User: My target is a bacterial four helix bundle protein, and my binder is a nanobody.

Target sequence: MIAPTTHRDLLAWAEAMTLVEVVYRDTAGFPKEETYGLVSQIRRAAVSVPSNIAEGAARNSSREWVQFLGITCGSLAELDTQLELAIRLGFLKADAPAVNQMHRVGRLVRLLRKSLKIRSDEKK

Starting nanobody: EVQLVESGGGLVQPGGSLRLSCAASGFTISDYAMSWVRQAPGKGLEWIGRIFSDGLTVYNPSLESLVTISRDNSKNTLYLQMNSLRAEDTATYYCARDSDDGLYIGPRGMDYWGQGTTVTVSS

Co-folded model of the target and the binder:
């Protein structure tokens, strides 16, 4: 029996939601002059990660799902860059929880993309 | 044919440690996500954790400090190391292969299960 699938059942989505929580926590102590600068940009990139995973999961086409996971990878790359800037500027430690969680989510998204490609090939 | 055989269970004192093994045949374990799941007497299944094909491990948050999942690809064998065991860890422990490459939370989507090995934690 194939059970119904929603984004809430996906490990990648759950870990991405945790990423957002950790990012908000890790950026709470940034300088106030960054509220509408780097903090806003980091949080926006972080929120888009689980959002794009969820949007992809709502599609019934593996091709569309892979497309949204590609957008998710883009958001992760943006977040990676912004967290590195925060580290270089002294706002964030290199071993901050947000950095570790971002890398874990990236690996899960890559695994999800691989699985969807394999399933598409097997149906042919 | 795909087979999973758990071993290493037994009686252990509270605070003790135990390493469980899961010998796989009929497939290469490093090509799949693999999970450990347990079932305490009279309870439902509780997912312990998962190792993905690339080696990433993910654990049930309530058990993360207790357990470590590893594998030896040359022996096609999955391991569960358990430390600081408590009476509530008494259960039958199963290894399972994820048919969905470990995409989903918990024990859903597992296509092959072992018969289990029983761990009893008692004074």
């Amino acid at each position: 029996m194939i059970a119904p699938t929603t984004h809430r059942d996906l490990l990648a989505w759950a870990e991405a939601m945790t990423l957002v929580e950790v990012v908000y926590r890790d950026t709470a102590g940034f300088p106030k002059e960054e509220t509408y600068g780097l903090v806003s940009q980091i949080r926006r990139a972080a929120v888009s990660v689980p959002s794009n995973i969820a949007e992809g999961a709502a599609r019934n086409s593996s091709r569309e799902w892979v497309q949204f996971l590609g957008i998710t990878c883009g958001s992760l790359a943006e977040l990676d860059t912004q967290l590195e800037l925060a580290i270089r500027l002294g706002f964030l430690k290199a071993d901050a929880p947000a950095v570790n969680q971002m890398h874990r989510v990236g690996r899960l998204v890559r695994l999800l993309r691989k699985s969807l490609k394999i399933r598409s090939d097997e149906k042919k | 044919e795909v087979q999973l055989v758990e071993s290493g269970g037994g009686l252990v004192q509270p605070g003790g440690s135990l390493r469980l093994s899961c010998a796989a045949s009929g497939f290469t374990i490093s090509d799949y996500a693999m999970s450990w799941v347990r079932q305490a007497p009279g309870k439902g299944l509780e997912w312990i954790g998962r190792i993905f094909s690339d080696g990433l491990t993910v654990y049930n948050p309530s058990l993360e400090s207790l357990v470590t999942i590893s594998r030896d690809n040359s022996k096609n064998t999955l391991y569960l190391q358990m430390n600081s065991l408590r009476a509530e860890d008494t259960a039958t422990y199963y290894c399972a292969r994820d048919s969905d490459d470990g995409l989903y939370i918990g024990p859903r989507g597992m296509d092959y299960w072992g018969q289990g090995t029983t761990v009893t934690v008692s004074s």

Where do they meet?

Model: The site combines the target's N-terminal stretch, M1 to E15, with a helical face from R104 to R119. Numbering is sequential along each chain and follows no antibody scheme. All structures and binding effects here are computed, not measured.

In the binder's CDR2, F52 covers target L11, L108 and L111, while D54 pairs with target R107. In CDR3, L103 and I105 form backbone hydrogen bonds with target L11 and D9, and binder R108 makes a salt bridge to that same D9.

User: What do V58->I in CDR2 and L103->F in CDR3 do?

Model: Together they are expected to enhance affinity, giving the best design so far. Binder V58 only grazes the target, whereas I58 rests against target E15 and L108. Binder F103 keeps the backbone bond and adds target L111 to its contacts with L112 and S115. Larger nonpolar side chains plausibly fill this leucine-rich surface better.

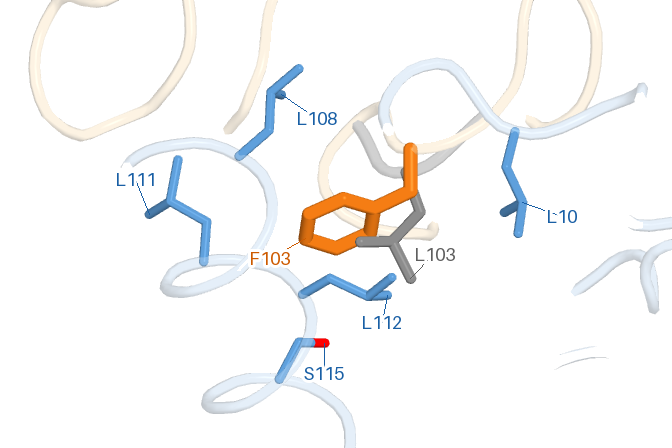
L103->F, with the old side chain gray and the new orange, beside target L10, L108, L111, L112 and S115 in blue. These views use one predicted model apiece and draw its polar contacts as dashes; the text goes by what most predictions agree on, which may be fewer bonds.

User: Building on that, what about S53->P, F103->L, I105->Y and R108->E?

Model: This trial ranks far worse. Binder E108 loses the arginine's bonds to target D9 and A3, and D9 may repel it. Binder L103 gives up target L111 and S115, Y105 covers less than the isoleucine, and P53 makes no lasting contact.

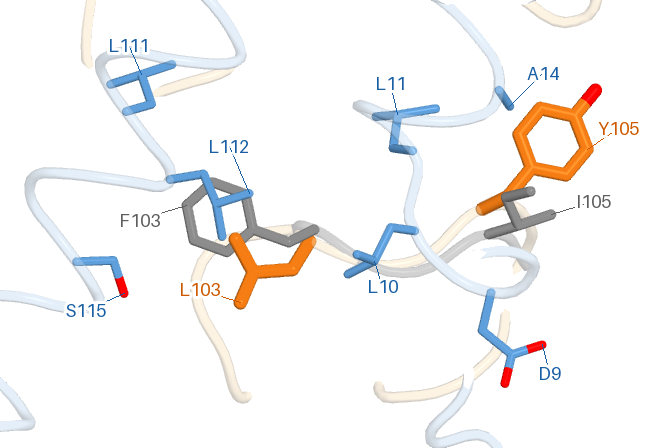
F103->L and I105->Y near target D9, L10, L11, L111, L112 and S115.

User: And D100->F, F103->L and I105->V, all in CDR3?

Model: They are predicted to be harmful. Binder F100 reaches target M1 and I2, but L103 loses target L111 and V105 loses target L10. The new peripheral contact apparently cannot offset a thinner center.

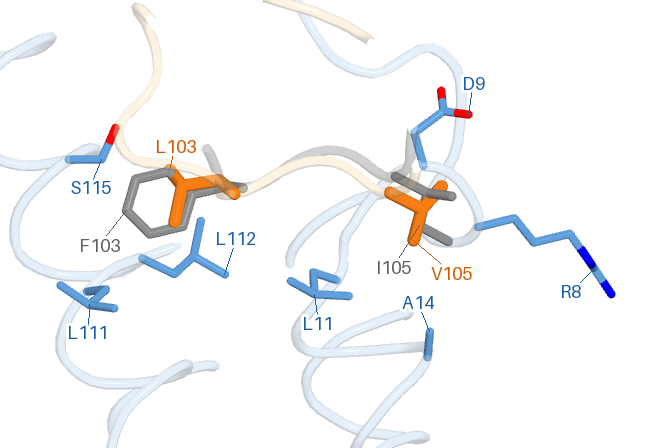
F103->L and I105->V with target D9, L11, L111, L112 and S115.

User: How do L56->R and I58->T in CDR2 fare?

Model: They are expected to reduce affinity sharply. Binder L56 lies against target R107 and L108 beforehand, and I58 against target E15 and L108. The variant cannot be placed reliably, so its contacts are unknown, though lost nonpolar surface and a positive charge near target arginines are plausible causes.

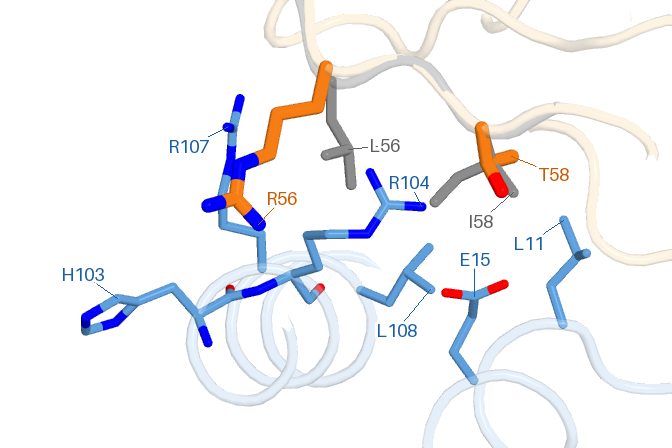
L56->R and I58->T, laid onto the earlier design's pose, near target L11, E15, R104, R107 and L108.

User: What happens with F52->Y and Y104->N?

Model: The pair ranks far worse. Binder Y52 keeps target L108 and L111 but loses L11. In CDR3, the small, polar N104 only brushes target D9 and L10, which the tyrosine leans on. Either loss could matter.

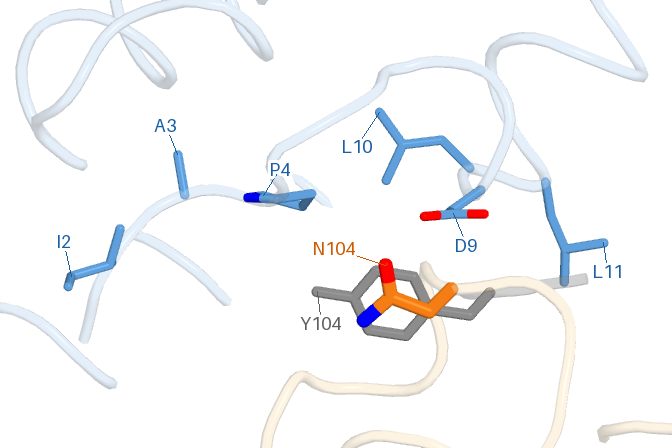
Y104->N beside target P4, D9, L10 and L11.

User: What about Y104->E, I105->V and G109->F?

Model: A large drop in affinity is predicted. Binder E104 trades target L10 for P4 and puts a negative charge beside target D9, which is probably unfavorable. Binder V105 keeps its backbone bond but otherwise rests only on target L11. Binder F109 reaches target I2, unlike the glycine, without rescuing the set.

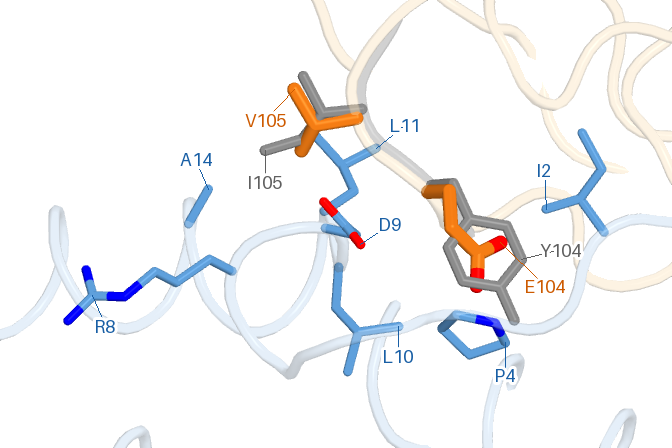
Y104->E and I105->V near target I2, P4, D9, L10 and L11.

User: And F52->S with D100->E?

Model: That ranks far worse, with no dependable placement on the target. Binder D100 only skims target R119 beforehand, while F52 covers three target leucines. Replacing that ring with a small polar group is the likelier cause, although the trial does not isolate it.

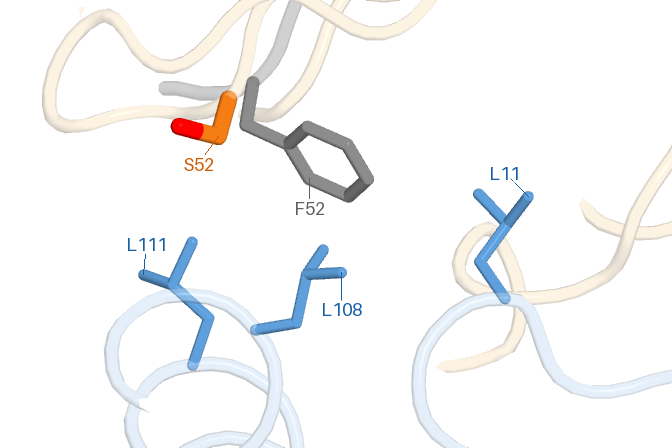
F52->S with target L11, L108 and L111.

User: What do L56->Y and T57->Y do?

Model: They are predicted to be very harmful. Binder Y56 retains target R107 and L108 and adds R104, but Y57 loses the threonine's backbone hydrogen bond to target R104. Two bulky rings may fit CDR2 poorly; the contacts alone do not explain so large a drop.

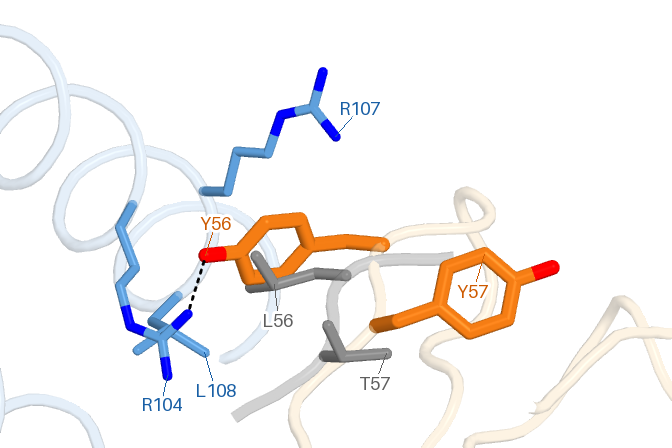
L56->Y and T57->Y beside target R104, R107 and L108.

User: How about F52->W and Y104->I?

Model: This combination is expected to reduce affinity. Binder W52 covers the same leucines as the phenylalanine, and I104 exchanges target L10 for P4. Target R104 gains a salt bridge to binder E64 but loses its bond to binder T57. These mixed changes offer no clear cause.

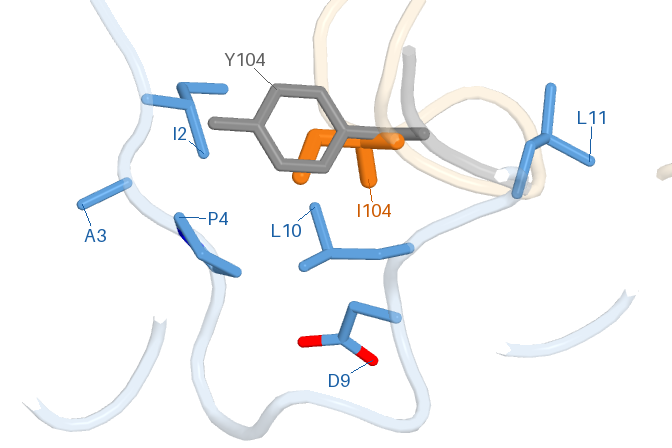
Y104->I near target P4, D9, L10 and L11.

User: And F52->Y with G109->S?

Model: It ranks worse. Binder position 109 has no stable contact either way, while Y52 again loses target L11. That suggests a hydroxyl is unwelcome on the leucine patch.

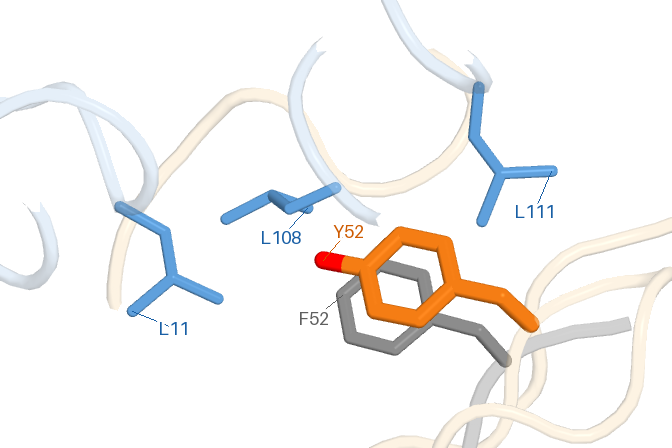
F52->Y beside target L11, L108 and L111.

User: What about D31->S, D101->G, Y104->L and I105->V?

Model: These are predicted to be helpful, and all are carried into the best design so far. Binder L104 meets target P4 and D9 instead of D9 and L10, while V105 keeps its backbone bond but loses target L10. Binder G101 drops a hydrogen bond to target S115, and position 31 in CDR1 stays out of contact. Elsewhere, binder L56 and I58 settle against target R104, and I58 also against L11. The loops may seat better, but no single mutation can be credited.

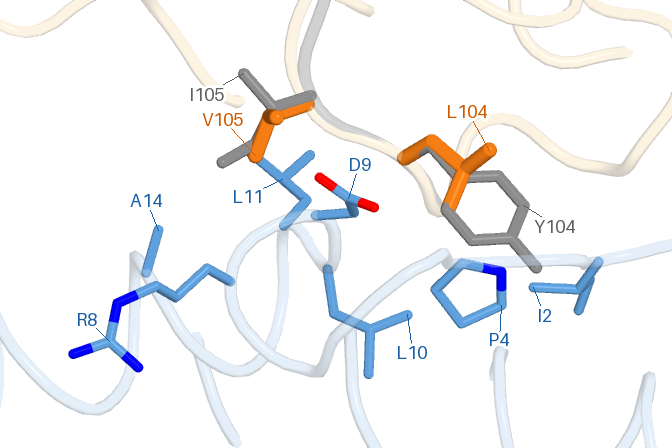
I105->V and Y104->L with target I2, P4, D9, L10 and L11.

User: From there, what do I58->V, D100->Y and F103->L do?

Model: They are expected to reduce affinity greatly. Binder L103 keeps its backbone bond and target L112, but loses the ring's contacts with target I2, L108, L111 and S115, probably the main cost. Binder V58 lets go of target R104, and position 100 shifts from target M1 to I2.

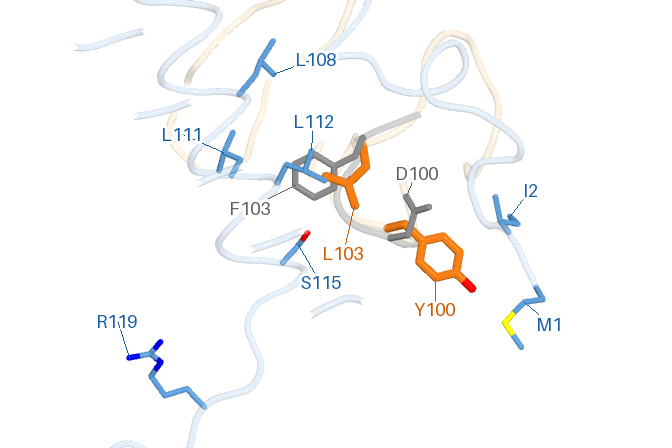
F103->L and D100->Y near target M1, I2, L108, L111, L112, S115 and R119.

User: How do S53->T, D100->E and P107->T fare?

Model: The variant ranks better and becomes the best design so far. Binder D100 simply rests on target M1; E100 also hydrogen-bonds to its backbone and forms a salt bridge with target R119. The extra methylene plausibly supplies the reach. Binder position 53 still only grazes target L111 and binder 107 makes no lasting contact, though either could affect loop shape.

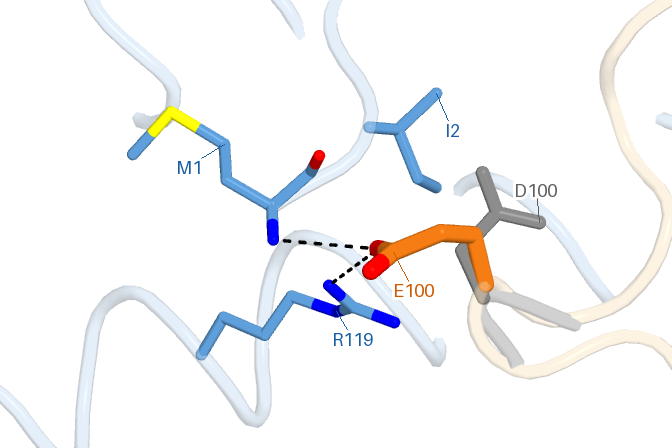
D100->E with target M1, I2 and R119.

User: On that design, what about L56->F, S99->T and G102->N?

Model: They are predicted to be harmful. Binder F56 touches the same residues as the leucine. Binder T99 and N102 exchange faint contacts with target R119 and L11 for target I2, which T99 only brushes. Meanwhile, binder E100 loses its hydrogen bond to target M1 and F103 loses target L108, so the added bulk may displace useful neighbors.

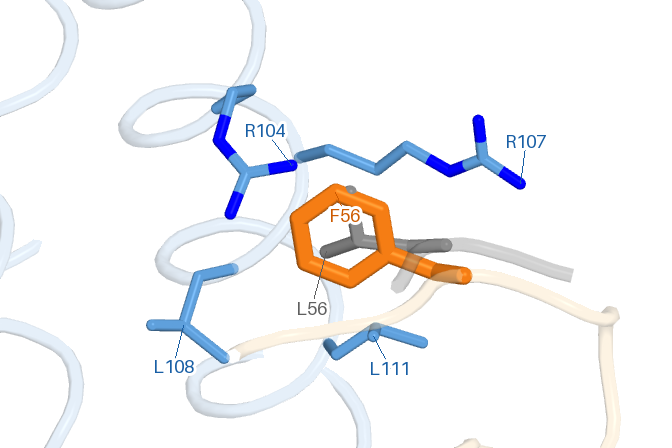
L56->F beside target R104, R107, L108 and L111.

User: And E100->F, F103->L and L104->F?

Model: This trial ranks worse. Binder F100 still touches target M1 and R119 but cannot make the glutamate's polar bonds, and L103 again sheds most of the ring's contacts. Binder F104 adds target L10, apparently too little to compensate.

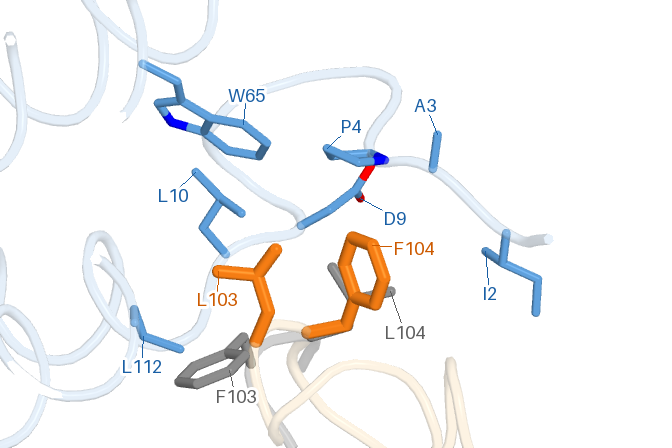
F103->L and L104->F near target I2, P4, D9, L10 and L112.

User: Which design comes out best overall?

Model: The one carrying D31->S, S53->T, V58->I, D100->E, D101->G, L103->F, Y104->L, I105->V and P107->T. It ranks far better than the start, and its interface is predicted with confidence.

Final nanobody: EVQLVESGGGLVQPGGSLRLSCAASGFTISSYAMSWVRQAPGKGLEWIGRIFTDGLTIYNPSLESLVTISRDNSKNTLYLQMNSLRAEDTATYYCARDSEGGFLVGTRGMDYWGQGTTVTVSS

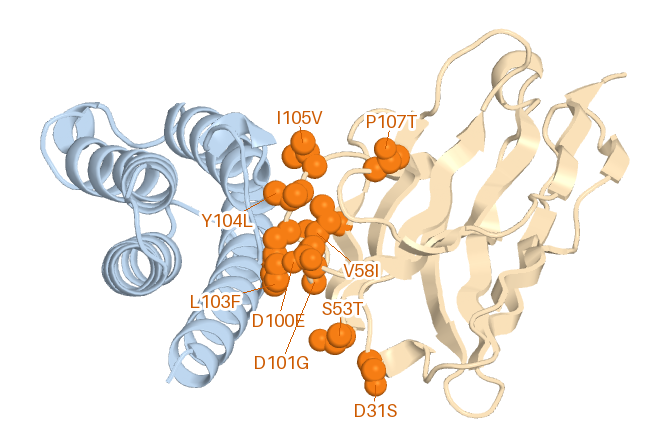
The whole final complex, target pale blue and binder pale orange, with side chains that differ from the start as orange spheres.

User: So what does this target want from a binder?

Model: The predictions favor a nonpolar center over the target's leucines: binder F52 and F103, flanked by aliphatic L56 and I58 and framework W47. Binder positions 103 and 105 hold target L11 and D9 through backbone hydrogen bonds, with isoleucine or valine at 105 and leucine between them at 104.

Around that center they favor complementary charges: binder D54, E64 and E100 opposite target R107, R104 and R119, respectively, and binder R108 opposite target D9.

On the binder, they disfavor replacing F52, shrinking F103 to leucine, putting arginine or a ring at 56, putting asparagine or glutamate at 104, and reversing the charge at 108. Because every trial combines mutations, the recurring patterns at 52 and 103 are the best supported.